The target is a periplasmic protein from Enterobacterales, described as containing a protein prenyltransferase domain.

Target sequence: MQDKSRQDDAIVAFQNFIKKYPDSTYQPNANYWLGQLNYNKGKKDDAAYYFASVVKNYPKSPKAADAMYKVGVIMQDKGDTAKAKAVYQQVINKYPGTDGAKQAQKRLNAM

Starting nanobody, numbered sequentially along the chain: QVQLVETGGGLVQPGGSLRLSCTASGFTFSDAYDNWVRQAPGKGLEWLSGIFVDGGYTYYVDSVKGRFTISRDNAKNTLYLQMNSLQPDDTAVYFCARIELSDDPDDEIREYWGQGTQVTVSS

In silico complex, binder last:
Amino acid sequence: MQDKSRQDDAIVAFQNFIKKYPDSTYQPNANYWLGQLNYNKGKKDDAAYYFASVVKNYPKSPKAADAMYKVGVIMQDKGDTAKAKAVYQQVINKYPGTDGAKQAQKRLNAM
Amino acid sequence: QVQLVETGGGLVQPGGSLRLSCTASGFTFSDAYDNWVRQAPGKGLEWLSGIFVDGGYTYYVDSVKGRFTISRDNAKNTLYLQMNSLQPDDTAVYFCARIELSDDPDDEIREYWGQGTQVTVSS
């Protein structure tokens, strides 16, 4: 089943969650899900918006390092190599020792 | 070797109830969004309900809201759909589906489906 309509349904569900439960501790996860779902659908600007929202609004969340890393990945996908490198360095500096920082370093080493 | 298996379908009279189960195996520990979808004879897929794996939030389409309840037992890795007040137009093959978000941020989102279980509501 390669129909992406379930992912569209998931996007609506997470958007409703974010609106209905603004104080939930699952907010970082919901925003990260929206980032990944939009990214999977090729909606890079929407994906970047949701990943950046995790970093901005939930900087201490376990998802924040991975979200910032994904912003870097999106910049790299769009061909903005300079911005991507800057974002990867920020992940390493702000979130040392996390999986996101490790992945960011791996990306930098390959560039 | 990811697998979803539905059970609990069958024949029931109008007004009756059934509980569907969906047991997941082969999944790594990760965040997931589980859902139930049905396909009535000669019709397309209809999404019915979804639940986040951490158990906090559920969604229902209007046509089943109040009659169907989605739930999950994380210890058994099993998704449930309790269906009450069943009517003939609920007759369909019911599928569970899982959208999985990997712990590895470079992995793509994966979508998995079970084989389906038949529910028939008839006098």

All structures and effects on binding described here are computed predictions, and none has been measured in a laboratory.

## Mutant 1

Asp31→Trp, Asn35→Asp and Asp106→Glu are expected to reduce affinity greatly relative to the starting nanobody, which serves as the reference. In the reference, binder Asp31 hydrogen-bonds to target Tyr26 and Trp33, while binder Asp106 hydrogen-bonds to target Tyr69 and forms a salt bridge with Arg107. Such polar contacts depend on reach and geometry, and the replacements may disturb both sites, but the mutant has no reliable pose to confirm this.

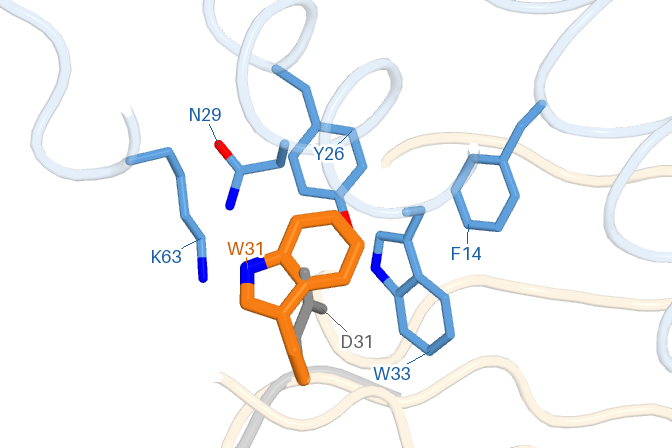
Asp31→Trp laid onto the reference pose, with the old side chain gray, the new one orange and target residues, including Tyr26 and Trp33, blue. Here and below, any dashes link polar atoms that lie close in one sampled model; the text goes by what most predictions agree on, which may be fewer bonds.

## Mutant 2

With Ala32→Leu, Tyr57→Phe and Pro105→Trp, the nanobody scores below the reference. Binder Tyr57 originally rests against target Phe17 and Tyr21, and binder Pro105 against target Asp66 and Tyr69, with a backbone hydrogen bond to Lys70. Losing proline could reshape CDR3, and leucine could crowd target Trp33, which the alanine only grazes. The new complex is too uncertain to distinguish these possibilities.

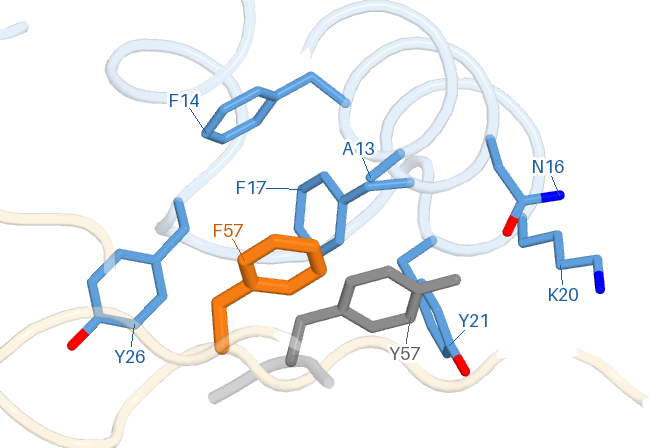
Tyr57→Phe beside target Asn16, Phe17 and Tyr21.

## Mutant 3

The predicted effect of Asn35→Ile, Leu101→Thr and Ile109→Asn is strongly negative. In the reference, binder Leu101 lies against target Tyr32, Trp33 and Gln36, and binder Ile109 against target Gln36 and Leu37. No dependable pose emerges for the mutant. More polar side chains would plausibly cover this largely nonpolar patch less well, although position 35 may also contribute.

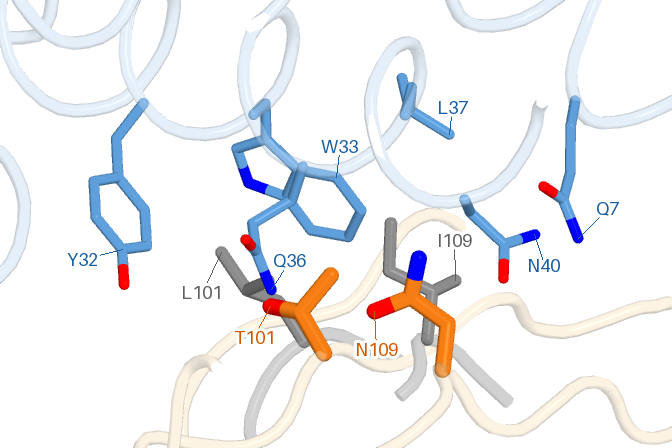
Leu101→Thr and Ile109→Asn laid onto the reference pose, near target Tyr32, Trp33, Gln36 and Leu37.

## Mutant 4

Asp54→Glu, Gly55→Asp and Asp107→Gly are predicted to improve binding greatly, and this mutant becomes the reference. Binder Glu54 keeps the contact with target Tyr26, and Asp55 joins it there, where glycine had no steady partner. Binder Gly107 gives up only a marginal contact with target Gln36.

Elsewhere, binder Tyr33 gains packing against target Trp33, binder Asp104 a hydrogen bond to target Gln103, and binder Asp106 a salt bridge to target Lys70. Fuller coverage of the Tyr26 ring and a more pliable CDR3 may both help, but their shares cannot be separated.

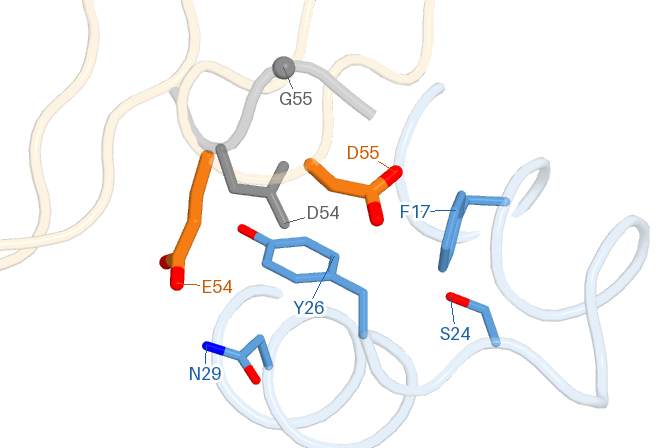
Asp54→Glu and Gly55→Asp near target Phe17, Ser24 and Tyr26.

## Mutant 5

After Tyr33→Val, Ile99→Met and Leu101→Trp, the modelled interaction gets much weaker. Binder Tyr33 spans target Ala10, Ala13, Phe14 and Trp33 in the reference, and binder Ile99 and Leu101 also meet that tryptophan. Valine could leave a gap while the added indole crowds its neighbours, though the mutant cannot be placed reliably.

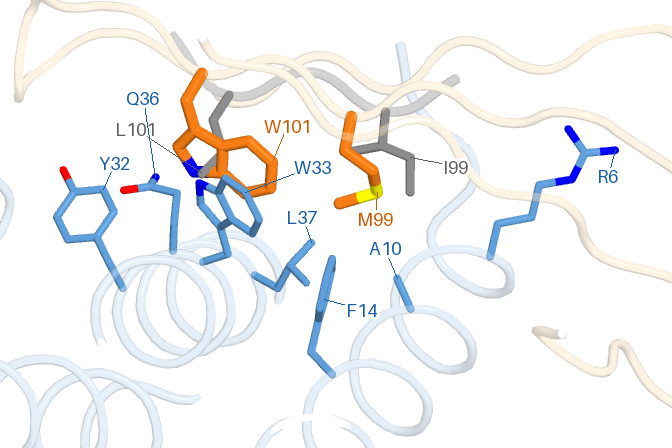
Leu101→Trp and Ile99→Met among target Arg6, Tyr32, Trp33 and Gln36.

## Mutant 6

Asp31→Trp, Asp55→Leu and Ile99→Met are predicted to impair binding. Binder Trp31 touches target Asn29, Trp33 and Lys63 but lacks the aspartate's hydrogen bonds. Binder Leu55 reaches target Phe17 and Tyr26, while binder Phe52 loses both rings, and Met99 keeps the partners of isoleucine. The added bulk appears to displace existing contacts, and some new CDR3 packing does not compensate.

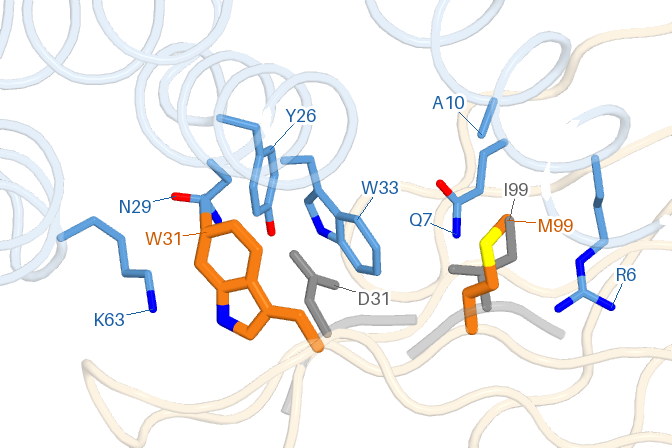
Asp31→Trp and Ile99→Met with target Arg6, Asn29, Trp33 and Lys63.

## Mutant 7

The combination of Asp31→Thr, Phe52→Arg and Tyr57→Val scores far below the reference. Binder Phe52 normally sits among target Ala13, Phe14, Phe17 and Tyr26, with binder Tyr57 covering target Phe17 and Tyr21. Burying a charge there while shrinking its neighbour is probably costly, and threonine may not preserve the hydrogen bonds at position 31. The mutant's own contacts are unresolved.

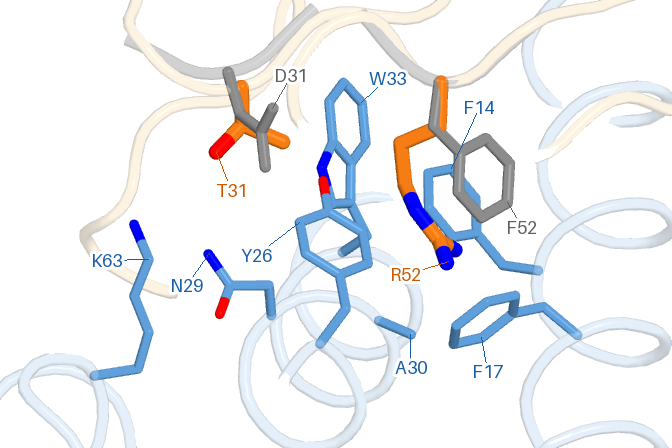
Phe52→Arg and Asp31→Thr laid onto the reference pose, near target Phe14, Phe17, Tyr26 and Trp33.

## Mutant 8

Phe52→Met with Glu111→Asp is expected to reduce affinity sharply. A flexible chain replaces the binder ring that faces the target's aromatic cluster, and the acid that hydrogen-bonds to target Gln7 becomes shorter. Both replacements preserve broad chemical character, so shape or reach may be at fault, but there is no trustworthy pose to inspect.

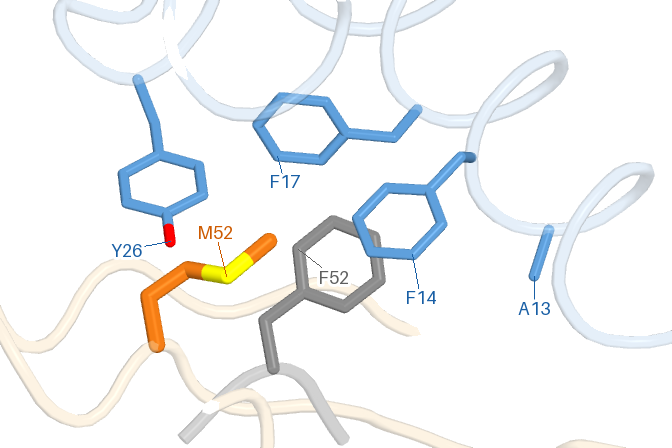
Phe52→Met facing target Ala13, Phe14, Phe17 and Tyr26.

## Mutant 9

For Asp31→Glu, Tyr57→Arg and Asp106→Glu, the predicted effect is strongly negative. In the reference, binder Asp106 bridges target Lys70 and Arg107 and hydrogen-bonds to Tyr69. An extra methylene could misalign this network or the hydrogen bonds of binder Asp31, while arginine removes a ring from target Phe17 and Tyr21. With the new pose uncertain, all of these remain possible causes.

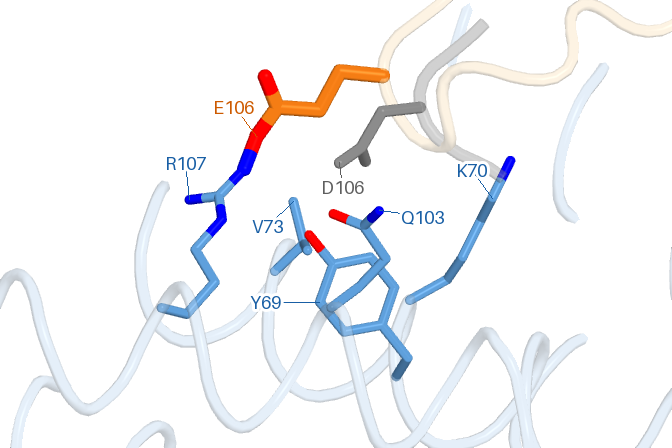
Asp106→Glu beside target Tyr69, Lys70 and Arg107.

## Mutant 10

Ile99→Leu, Glu100→Asp and Arg110→Lys make the modelled interaction much weaker. Of the original binder residues, only Ile99 has substantial contacts, with target Arg6, Gln7 and Trp33. Glu100 merely brushes the target, and Arg110 has no steady partner on it. The mutant finds no convincing pose, and the contacts do not explain so large a loss.

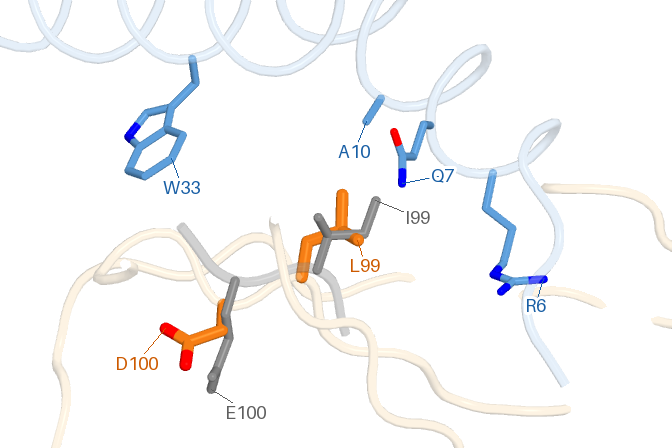
Ile99→Leu and Glu100→Asp near target Arg6, Gln7 and Trp33.

## Mutant 11

A mutant carrying Ala32→Gly, Ile99→Leu and Glu100→Asp scores far below the reference. Binder Leu99 retains target Arg6 and Gln7 but loses Trp33, and Asp100 makes no steady contact. Further along CDR3, Asp104 loses its hydrogen bond to target Gln103, and Pro105 its backbone bond to target Gln36 and its packing against Lys70. This suggests a shifted loop. Mutant 10 shares both CDR3 replacements, so neither can be blamed alone.

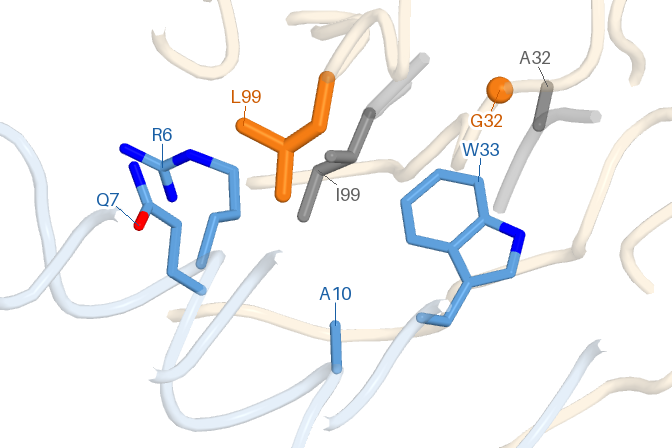
Ile99→Leu and Ala32→Gly with target Arg6, Gln7, Ala10 and Trp33.

## Mutant 12

Asn35→Glu, Asp55→Trp and Tyr57→Met are predicted to impair binding severely. Binder Glu35 gains a salt bridge to target Arg6 but also approaches the like charge of target Asp9. Binder Trp55 spreads across target Phe17, Tyr21 and Tyr26, while Met57 keeps only Tyr21. Binder Glu54 and Tyr59 lose target Tyr26 and Asn16, respectively. The new contacts seem to be outweighed by repulsion and disturbed CDR2 packing.

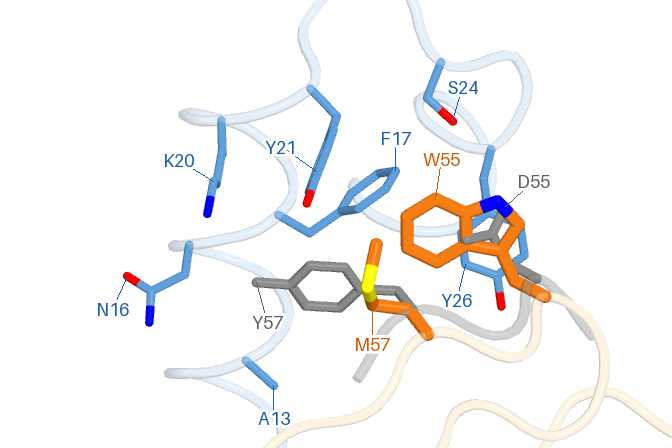
Asp55→Trp and Tyr57→Met against target Phe17, Tyr21 and Tyr26.

## Mutant 13

Together, Glu54→Arg and Glu111→Ser are expected to reduce affinity greatly. Binder Glu54 lies against target Tyr26 in the reference, and binder Glu111 hydrogen-bonds to target Gln7. Serine is probably too short to keep that bond, and the charge reversal at position 54 may add to the loss. The mutant's placement is too doubtful to say more.

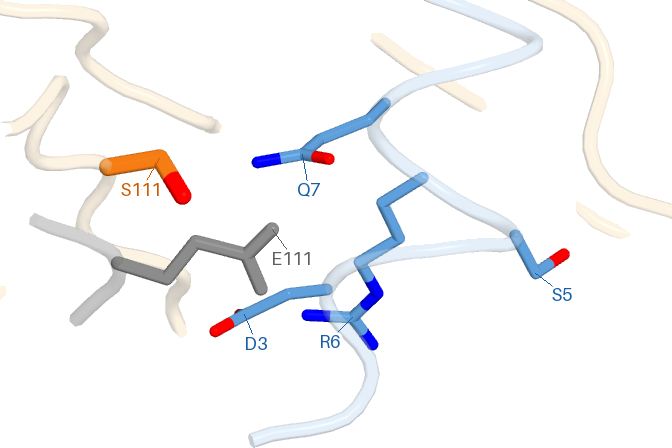
Glu111→Ser near target Ser5, Arg6 and Gln7.

## Mutant 14

Phe52→Ile, Tyr57→Phe and Ile99→Leu are expected to enhance affinity, and all are carried into the new reference. Binder Ile52 gives up target Ala13 but keeps Phe14, Phe17 and Tyr26, so this site apparently does not require a ring. Binder Phe57 adds target Asn16 to its aromatic partners, and Leu99 retains target Arg6, Gln7 and Trp33.

Nearby, binder Asp31 gains a hydrogen bond to target Asn29. CDR3 gains packing against target Gln103 and Trp33 while losing some contacts with Gln36 and Lys70. A better overall nonpolar fit is a plausible cause. Phe57 and Leu99 also occur in lower-scoring mutants, which shows how little a combined result says about each member.

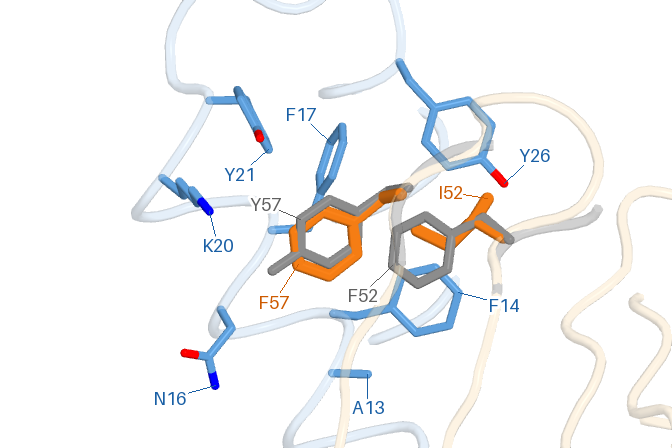
Phe52→Ile and Tyr57→Phe among target Phe14, Asn16, Phe17, Tyr21 and Tyr26.

## Mutant 15

With Tyr33→Trp, Tyr59→Trp and Pro105→Tyr, the modelled interaction gets far weaker. Each replacement enlarges a binder residue that already lies against a target helix: Tyr33 on Ala10, Ala13 and Phe14, Tyr59 on Val12, Ala13 and Asn16, and Pro105 on Asp66 and Tyr69. Crowding is a reasonable inference, although no reliable complex is available to show it.

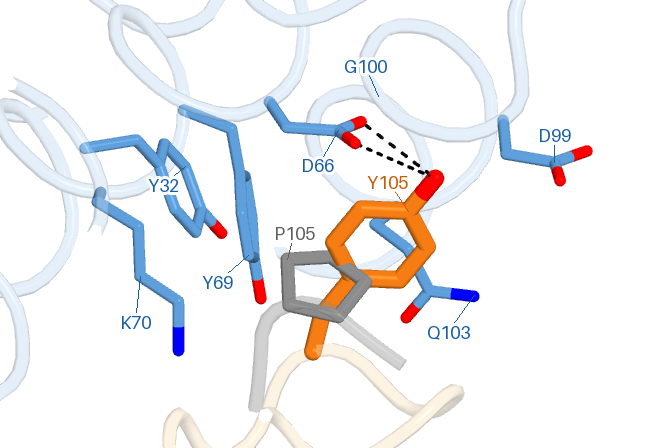
Pro105→Tyr beside target Asp66, Tyr69, Lys70 and Gln103.

## Mutant 16

Ala32→Glu, Tyr33→Val and Phe57→Trp have a strongly negative predicted effect. As in mutant 5, the binder loses the broad packing surface of Tyr33 and has no well-defined pose. However, a new charge near target Trp33, or a larger ring against target Asn16, Phe17 and Tyr21, could also be responsible.

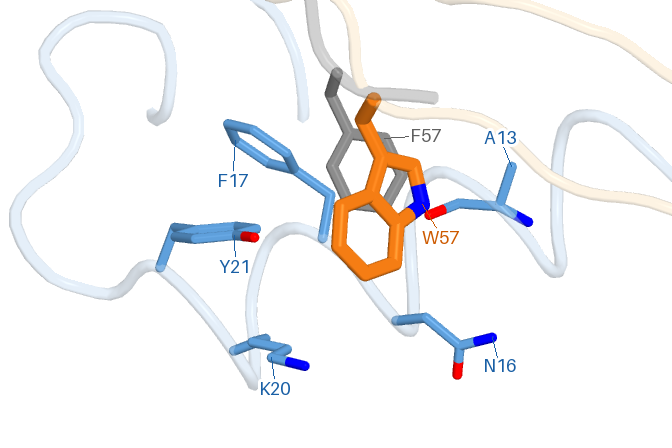
Phe57→Trp facing target Asn16, Phe17 and Tyr21.

## Mutant 17

Tyr33→Val, Phe57→Leu and Pro105→Glu give a mutant that scores far below the reference. The binder gives up rings that cover the target helix from Ala10 to Phe17, and glutamate puts a negative charge where proline touched target Asp66. Poorer packing and repulsion are both plausible, but the new contacts cannot be assigned with confidence.

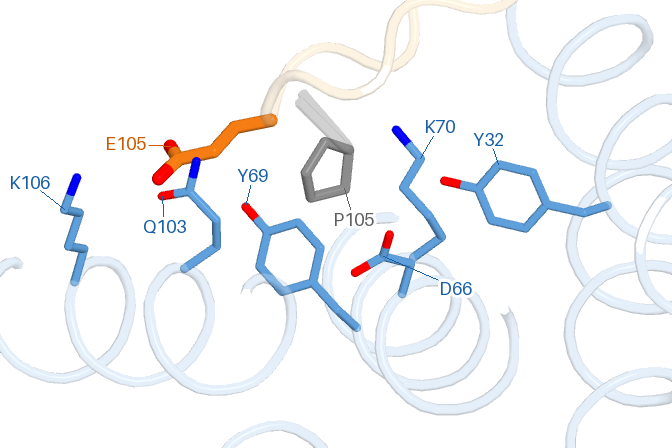
Pro105→Glu laid onto the reference pose, near target Asp66, Tyr69 and Lys70.

## Mutant 18

Ile52→Val, Pro105→Ile and Gly107→Ala are predicted to impair binding greatly. The shorter binder Val52 keeps target Phe14 and Tyr26 but loses Phe17, as does binder Asp55. Binder Ile105 retains the contacts of proline, and Ala107 only grazes target Lys70. Uncovering Phe17 may matter, as may the altered backbone preferences in CDR3, though the visible changes are modest for such a loss.

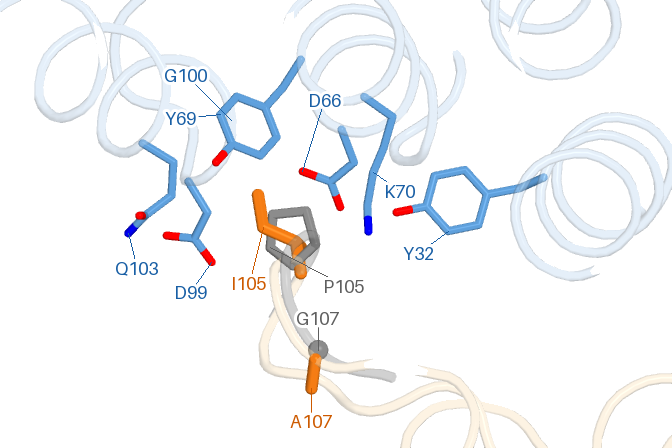
Pro105→Ile and Gly107→Ala with target Asp66, Tyr69, Lys70 and Gln103.

## Mutant 19

With Tyr59→Ile and Leu99→Thr, the modelled interaction gets stronger, and this mutant becomes the reference. Binder Ile59 keeps target Ala13 and Asn16 but releases Val12, while Thr99 only skims target Arg6, Trp33 and Leu37.

Elsewhere, binder Tyr33 gains target Asp9, framework Leu45 meets target Lys4, and binder Pro105 recovers its backbone bond to target Gln36. The contacts with target Asn29, Gln103 and Trp33 gained in mutant 14 disappear. Smaller side chains may let the nanobody settle differently, since their own contacts do not explain the improvement.

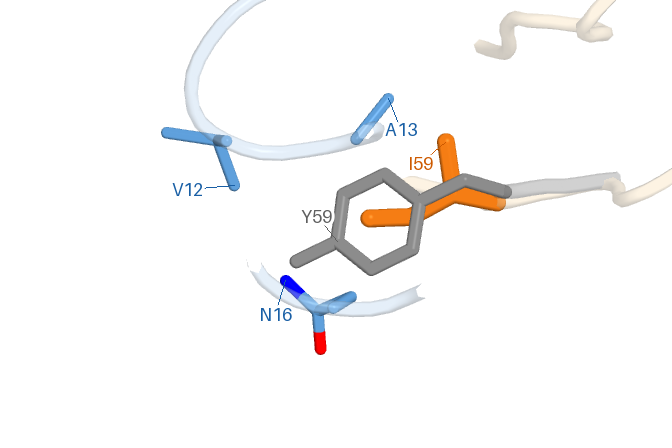
Tyr59→Ile beside target Val12, Ala13 and Asn16.

## The resulting design

Mutant 19 is the best design overall and is predicted to bind far better than the start. It carries Phe52→Ile, Asp54→Glu, Gly55→Asp, Tyr57→Phe, Tyr59→Ile, Ile99→Thr and Asp107→Gly, and its interface is modelled with confidence.

Final sequence: QVQLVETGGGLVQPGGSLRLSCTASGFTFSDAYDNWVRQAPGKGLEWLSGIIVEDGFTIYVDSVKGRFTISRDNAKNTLYLQMNSLQPDDTAVYFCARTELSDDPDGEIREYWGQGTQVTVSS

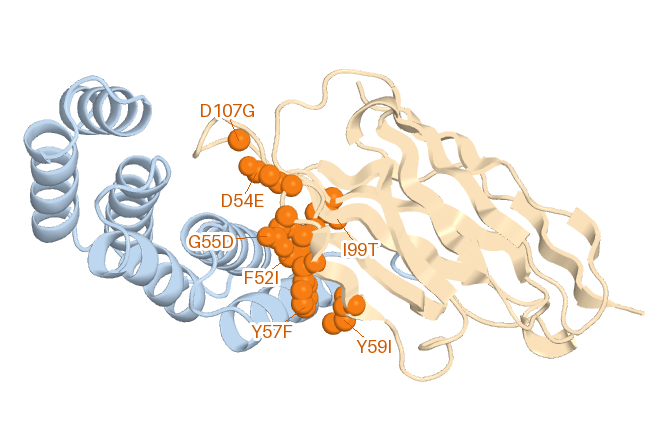
The whole final complex, with the target pale blue, the binder pale orange and side chains that differ from the start as orange spheres.

## What the target wants

Because every mutant combines replacements, preferences at single positions are inferences. On the target face formed by Ala13, Phe14, Asn16, Phe17, Tyr21 and Tyr26, the predictions favor closely fitted nonpolar side chains: Ile52, Phe57 and Ile59 of the binder, with Tyr33 alongside. The acidic Glu54 and Asp55 complete the cover of target Tyr26.

In CDR3, they favor aliphatic Leu101 and Ile109 against the target helix bearing Trp33 and Gln36, Pro105 against target Asp66, Tyr69 and Lys70, and glycine at 107. Position 99 accepts threonine and appears not to need tight packing. Short acids suit binder positions 31 and 106, which pair with target Lys63 and Arg107 in the final model. Binder Glu111 and framework Leu45 and Trp113 hold the target's N-terminal segment.

The predictions disfavor combinations that put tryptophan into already fitted sites, introduce arginine into CDR2, reduce binder Tyr33 or Ile52 to valine, replace Pro105, or make positions 101 and 109 polar. They also argue for keeping the length of the binder's acids at 31, 100, 106 and 111, since every mutant that exchanges aspartate and glutamate there scores far below its reference.